Side-chain swaps in a minibinder designed against an archaeal MoaD family protein

The target is a MoaD family protein from Archaea: MVRVKLFANFREIAGTRELEIDAESVEELLKKLEESYPEFSRLYEYAIVMVNGRSVDDFSVRLEKNDVVALLPPVSGG

The starting design is a minibinder of 87 residues: NNSNLSEADLEVLDSLELLEKHVRNSPSKKALKVAKTIMGLMIQEFKEHEISERVKERVLKRVKKLRKAHPFYRKELSKFIKFLEKQ

In silico complex, binder last:
């Protein structure tokens, strides 16, 4: 299982700060999350995806058991 | 102690931990943007919610350590410290 930490708009849509999911890549993880939370798809274009504290641009990156994936939307003005 | 932390307190602490892990990576213009985004998430929580004094003090202490250890982020970390000190 991979741990997923959800920030800001992701947290609000899902109703939780974190969850666990079974996925072998970032791409698979994002697809599974979209199946559970369809509104996530509108956030993905501008999101920052981080694996164990490192941002990733290549979503084919493989995930290991106990990896931590963080989803950060763009910060709203404030 | 830690037993009665709000959800907003927890998101701030999660963001702090993420920032600490992130700054260990090689510095770059992209890394700076990511660090600014993480600090922005914490700023949003401080503006929209009441964050406990204990959490604010912990964040302030650790961000000061990060500034000392990571000169590349000094300008942005100093801006965040000034924000926290006004909270």

The site is a hydrophobic patch on the target's strands, formed by Phe7, Ile48, Met50, Ala70 and Leu72. Around it lie the basic Lys5, Arg11 and Arg17, a polar loop from Asn52 to Asp57, and a loop carrying Pro73, Pro74 and Val75. The binder meets this surface with its first two helices and the loop between them. All structures and binding effects here are computed, not measured.

The first step swaps leucine 18 to valine in the binder's first helix, where the leucine lies against target Phe7, Met50, Ala70 and Leu72. Following this swap, the binder is predicted to bind more weakly. Valine still meets Phe7 and Met50 but is probably too short to cover the rest of the patch, although binder Ile38 now reaches target Leu72. Leucine stays.

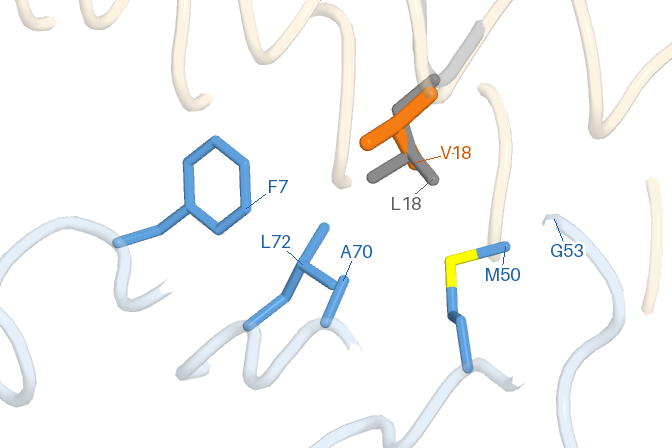
Leucine 18 (gray) to valine (orange), with target Phe7, Met50, Ala70 and Leu72 in blue. Throughout, dashed lines are the polar contacts of just the one model drawn; the discussion ignores those that don't recur across predictions.

Next comes aspartate 14 to tyrosine, in the same helix. The aspartate forms salt bridges with target Lys5 and Arg17 and touches Phe7. Once tyrosine is introduced, the modelled interaction weakens greatly. The ring rests on target Phe7 and Arg17, but this packing apparently cannot replace charge pairing, and the swap is dropped.

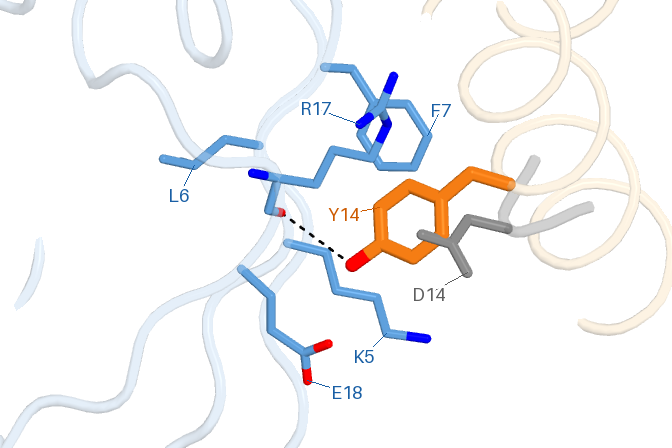
Aspartate 14 to tyrosine, with target Lys5, Phe7 and Arg17.

Another step at this position beside target Lys5 and Arg17 takes aspartate 14 to lysine. Relative to the running best, the predicted association is far weaker. Lysine keeps the contact with target Phe7 and hydrogen-bonds to the backbone of Leu6, but its positive charge sits near target Arg11 and Arg17, which probably repel it. The starting design stands.

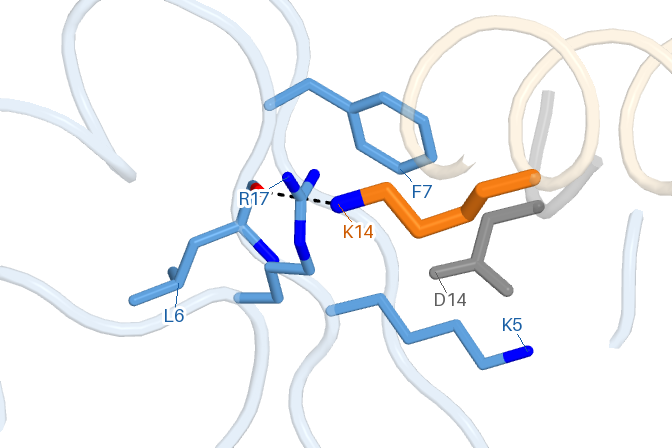
Aspartate 14 to lysine, with target Lys5, Leu6, Phe7 and Arg17.

In the second helix, threonine 37 to asparagine replaces a residue touching target Ile48, Leu72 and Val75. Following this swap, the binder is predicted to bind more strongly. Asparagine lies against target Ile48, Pro74 and Val75 and hydrogen-bonds to the backbone of Pro73 and Val75. Its amide likely helps by satisfying exposed main-chain groups in a loop of nonpolar side chains. Asn37 enters the running best.

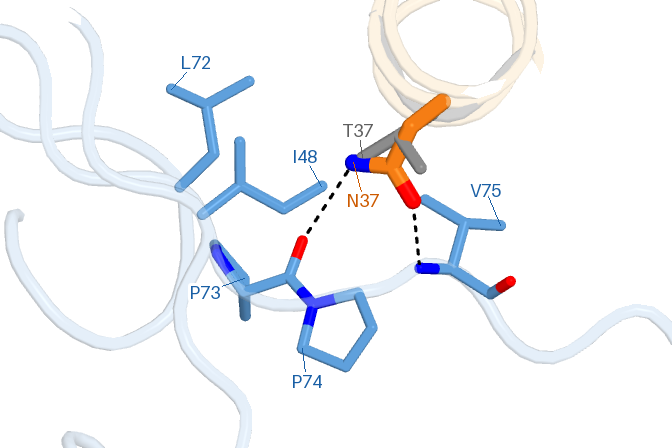
Threonine 37 to asparagine, with target Ile48, Leu72, Pro73, Pro74 and Val75.

The neighbouring swap, isoleucine 38 to glutamine, changes a side chain resting on target Met50. Once it is introduced, the computed interaction weakens sharply. Glutamine touches target Leu72 instead, presumably leaving a polar amide in surroundings that suit a hydrocarbon. Isoleucine is retained.

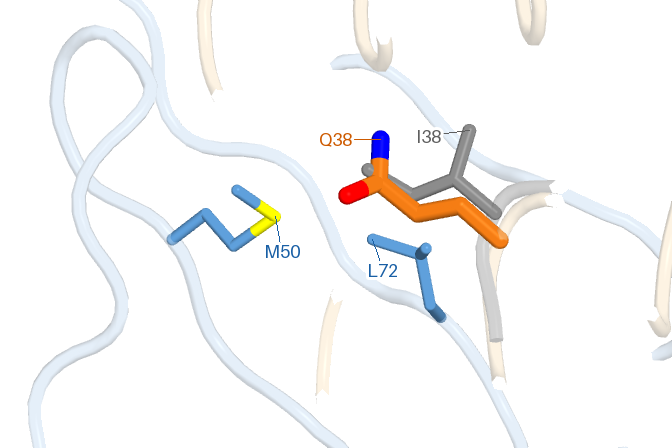
Isoleucine 38 to glutamine, with target Met50 and Leu72.

Early in the first helix, glutamate 7 to alanine replaces a salt-bridge partner of target Arg17. Relative to the running best, this strengthens the predicted association. Alanine only grazes target Arg11, while binder Asp14 gains a salt bridge to that arginine and binder Glu11 loses contact with target Phe7. A small residue here may let the neighbouring charges pair more favorably. Ala7 is carried forward with Asn37.

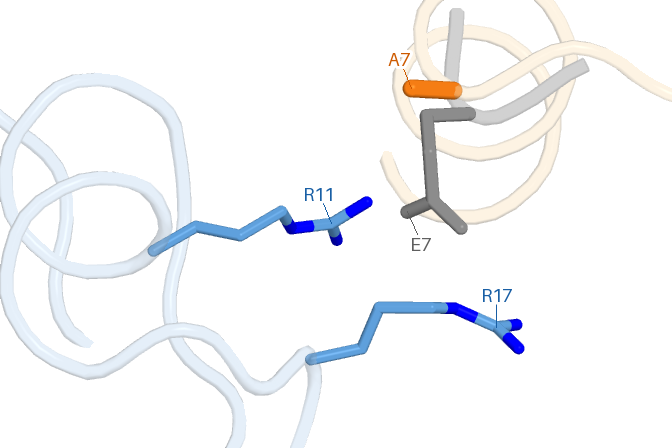
Glutamate 7 to alanine, with target Arg11 and Arg17.

Glutamate 50 to lysine changes a binder loop residue that makes no lasting contact with the target. Following this swap, the binder is predicted to bind about as strongly as before. Lysine finds no partner either, which likely explains why the charge reversal matters so little. The running best keeps glutamate.

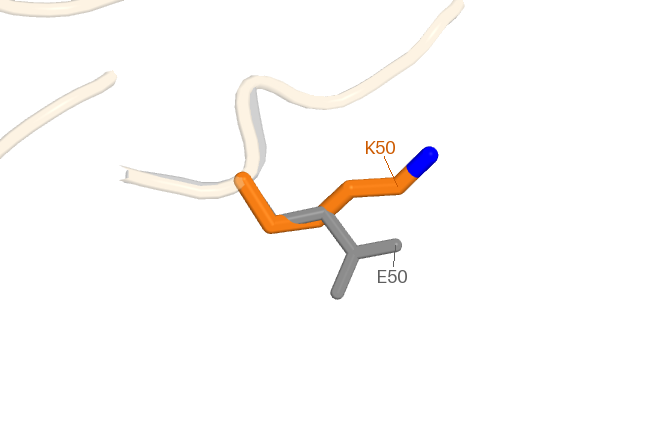
Glutamate 50 to lysine, with no target residue near enough to draw.

The next step takes alanine 7 to tyrosine, where the alanine just brushes target Arg11. Once tyrosine is introduced, the modelled interaction weakens. The ring makes the same marginal contact, so the contacts do not explain the loss, though it fits a preference for a small residue here. Alanine stays.

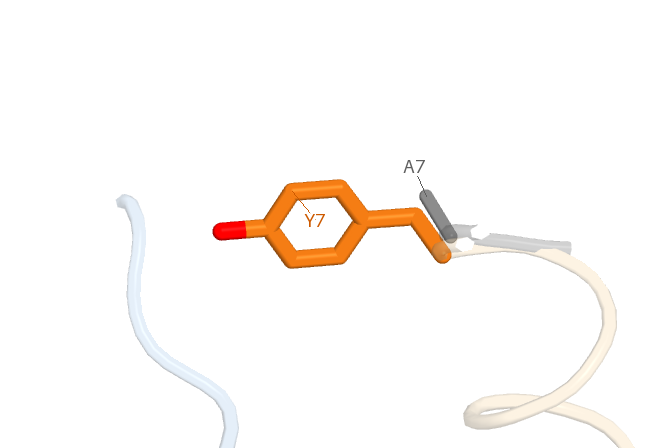
Alanine 7 to tyrosine, with no target residue near enough to draw.

Asparagine 37 to threonine restores the starting residue where the binder hydrogen-bonds to the backbone of target Pro73 and Val75. Relative to the running best, the predicted association is weaker. Threonine touches target Ile48 and Val75 but makes no such bonds, supporting the inference that they are the source of asparagine's advantage. Asn37 remains.

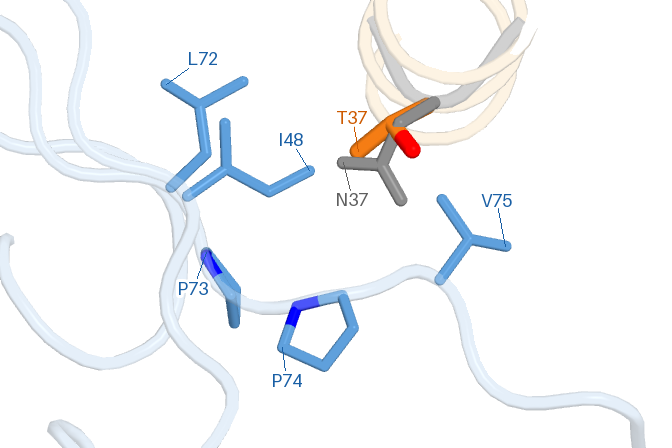
Asparagine 37 to threonine, with target Ile48, Pro73, Pro74 and Val75.

In the loop between the helices, serine 26 to leucine alters a residue in glancing contact with target Arg54. Following this swap, the binder is expected to bind far more weakly. Leucine finds no stable partner, and among other shifts binder Lys21 leaves target Asn52 and Gly53. Serine, which is kept, may support a loop shape that positions the helices.

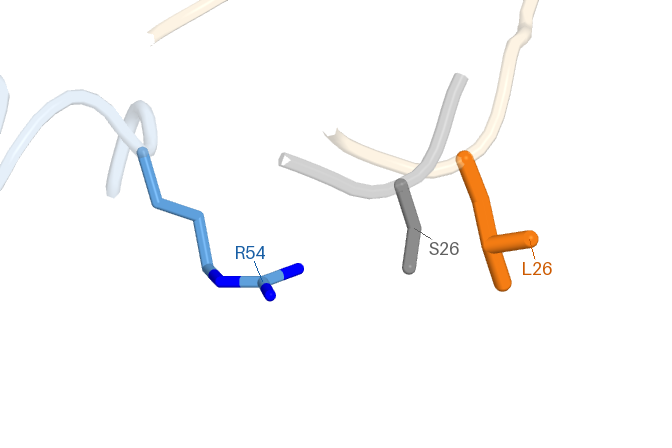
Serine 26 to leucine, with target Arg54.

Aspartate 14 to glutamine changes a residue that now pairs with target Arg11 and Arg17 while touching Phe7. Once glutamine is introduced, the computed interaction weakens greatly. It still meets Phe7 and hydrogen-bonds to the side chain and backbone of target Arg17, but a neutral amide seems a poor substitute for a carboxylate among these arginines. The swap is discarded.

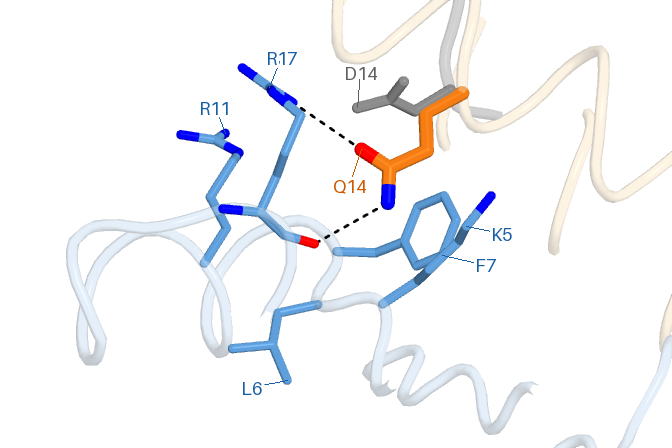
Aspartate 14 to glutamine, with target Lys5, Phe7, Arg11 and Arg17.

In the second helix, glycine 40 to phenylalanine puts a ring where the binder only skims target Val75. Relative to the running best, the predicted association is far weaker. Phenylalanine settles against Val75, but binder Asn37 loses its hydrogen bonds to target Pro73 and Val75 and its contact with Pro74. The added bulk probably holds the target loop away from the asparagine. Glycine is kept.

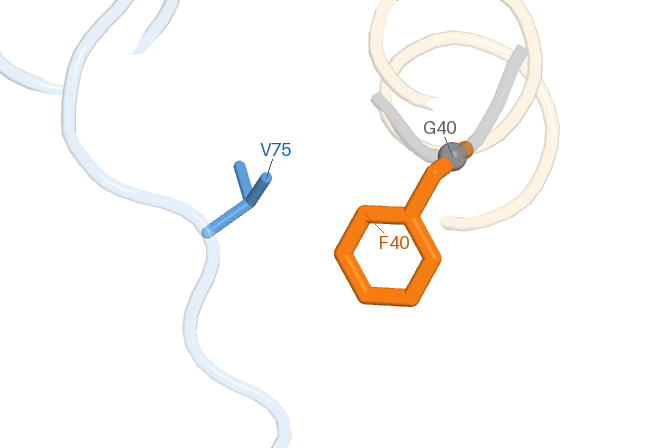
Glycine 40 to phenylalanine, with target Val75.

Back in the first helix, glutamate 17 to arginine replaces the salt-bridge partner of target Lys5. Following this swap, the binder is predicted to bind much more weakly. The new arginine puts positive charge beside that lysine, probably turning attraction into repulsion. Among other shifts, binder Asp14 loses its bridge to target Arg11. Glutamate stays.

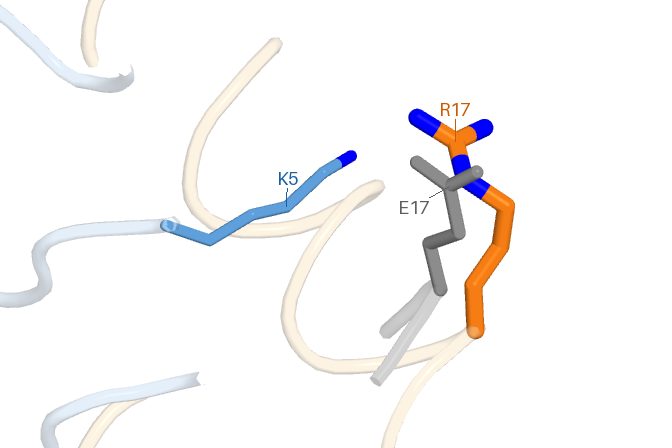
Glutamate 17 to arginine, with target Lys5.

Aspartate 14 to glutamate adds a methylene group to the acid that pairs with target Arg11 and Arg17. Once glutamate is introduced, the modelled interaction weakens sharply. The longer side chain still touches target Phe7 but pairs with Lys5 instead of the arginines, and binder Asn37 loses part of its hold on the target's proline loop. Charge alone appears insufficient, with the reach of the carboxylate mattering too. Aspartate is retained.

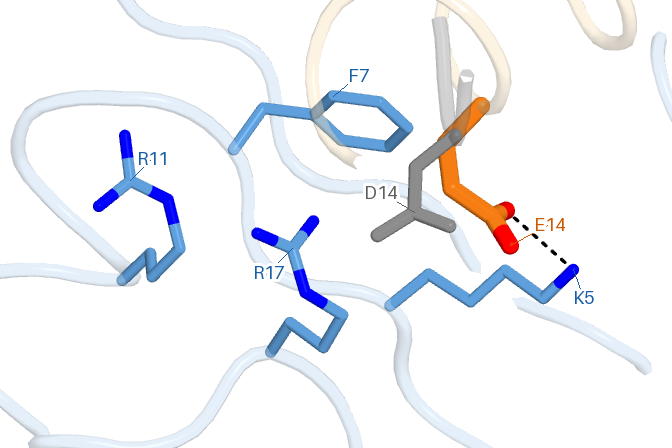
Aspartate 14 to glutamate, with target Lys5, Phe7, Arg11 and Arg17.

Glycine 40 to tryptophan returns to the position that lightly touches target Val75. Relative to the running best, this greatly weakens the computed association. Tryptophan lies on Val75, and binder Asn37 gives up the same backbone hydrogen bonds and contact with target Pro74 as it does with phenylalanine. Both rings seem to gain a little packing at the expense of a more valuable polar interaction. Glycine remains.

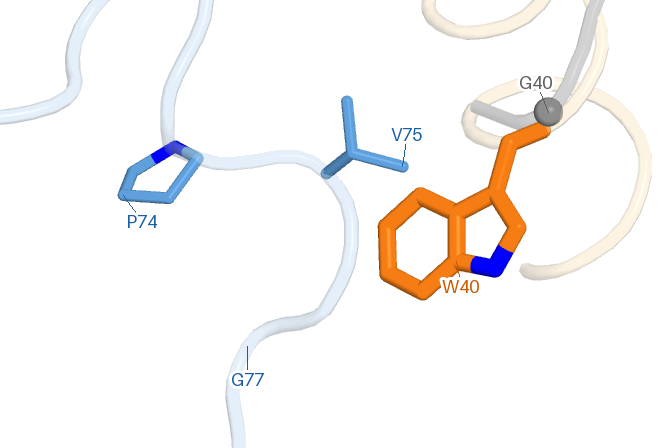
Glycine 40 to tryptophan, with target Pro74, Val75 and Gly77.

Glutamate 17 to leucine puts a nonpolar side chain in place of the acid facing target Lys5. Following this swap, the binder is expected to bind far more weakly. Leucine makes no persistent contact, and other links lapse, including the hydrogen bond from binder His22 to the backbone of target Gly53. Since a neutral residue fares poorly as well as a positive one, the salt bridge itself probably matters. The running best keeps Glu17.

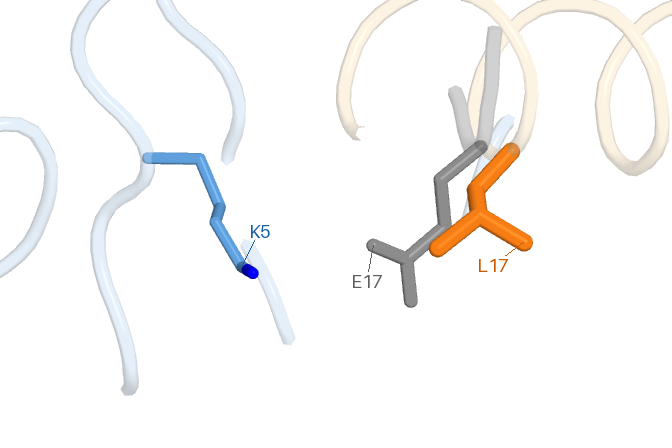
Glutamate 17 to leucine, with target Lys5.

One turn farther along, lysine 21 to glutamine changes a side chain lying against target Asn52 and Gly53. Once glutamine is introduced, the predicted interaction persists essentially unaltered. It touches the same residues, which suggests that this contact does not depend on a positive charge. Lysine stays in the running best.

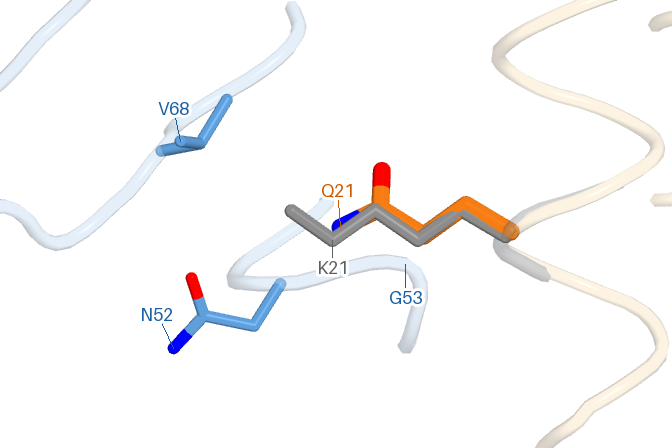
Lysine 21 to glutamine, with target Asn52, Gly53 and Val68.

Glutamate 11 to lysine reverses the charge of a residue that pairs with target Arg11 and hydrogen-bonds to the backbone of Ala8. Relative to the running best, the modelled association is far weaker. Lysine still lies along the arginine but makes neither polar interaction, and binder Asn37 loses its bond to target Pro73. A carboxylate likely suits this spot because it can serve both a cation and a backbone amide. Glutamate is retained.

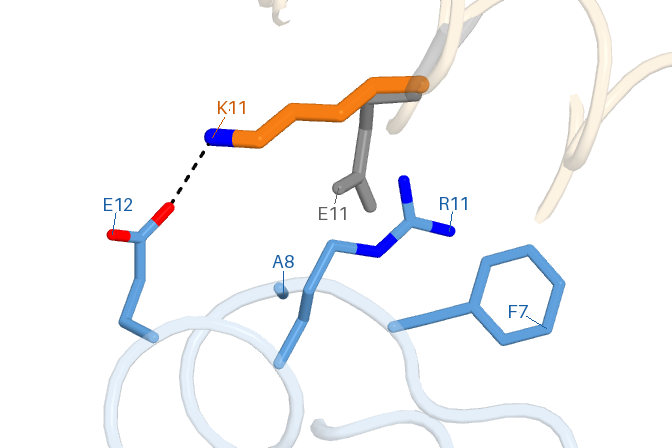
Glutamate 11 to lysine, with target Phe7, Ala8, Arg11 and Glu12.

In the second helix, leucine 41 to methionine alters a side chain resting on target Leu72 and Val75. Following this swap, the binder is predicted to bind more weakly. Methionine keeps both contacts and adds target Phe7, so the contacts do not account for the loss. Its more flexible chain may cost more to hold in place. Leucine stays.

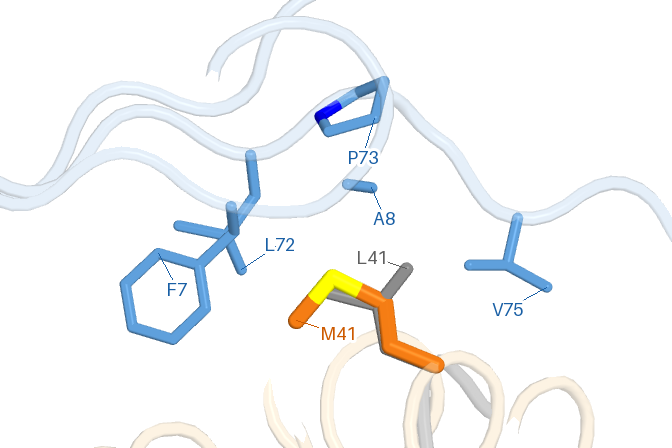
Leucine 41 to methionine, with target Phe7, Leu72 and Val75.

The best design overall carries glutamate 7 to alanine and threonine 37 to asparagine. It is predicted to bind far more strongly than the starting design, and its interface is modelled with confidence.

Its sequence is: NNSNLSAADLEVLDSLELLEKHVRNSPSKKALKVAKNIMGLMIQEFKEHEISERVKERVLKRVKKLRKAHPFYRKELSKFIKFLEKQ

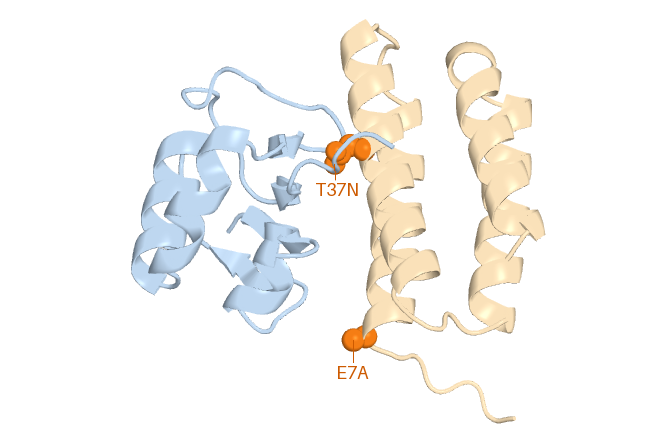
The whole final complex, with the target in pale blue, the binder in pale orange and the changed side chains, Ala7 and Asn37, as orange spheres.

Against this target, the predictions favor a binder that covers the hydrophobic patch with well-fitted aliphatic side chains. Binder Leu18 spans target Phe7, Met50, Ala70 and Leu72, supported by binder Ile38 and Leu41. Shortening the first, making the second polar or exchanging the third for methionine each lowers predicted binding. Binder His22, Asn25, Lys30 and Val34 also meet the target, but no swap tests them.

Along the basic rim, the predictions favor precisely placed acids: binder Glu11 for target Arg11 and the Ala8 backbone, binder Asp14 for target Arg11 and Arg17, and binder Glu17 for target Lys5. Positive residues are best avoided at all three positions, and at position 14 even glutamate is a poor substitute. Not every salt bridge helps, however, since binder position 7 does better with alanine than with glutamate or tyrosine.

At the target's proline loop, the predictions favor an asparagine at binder position 37 to bond with the backbone, and glycine over a large aromatic residue at position 40. Binder position 26 prefers serine to leucine despite its slight contact, while positions 21 and 50 each tolerate the polar swap tried. The favored binder thus has a nonpolar centre, acids at the rim and an amide at the loop, with no nearby bulk to disturb them.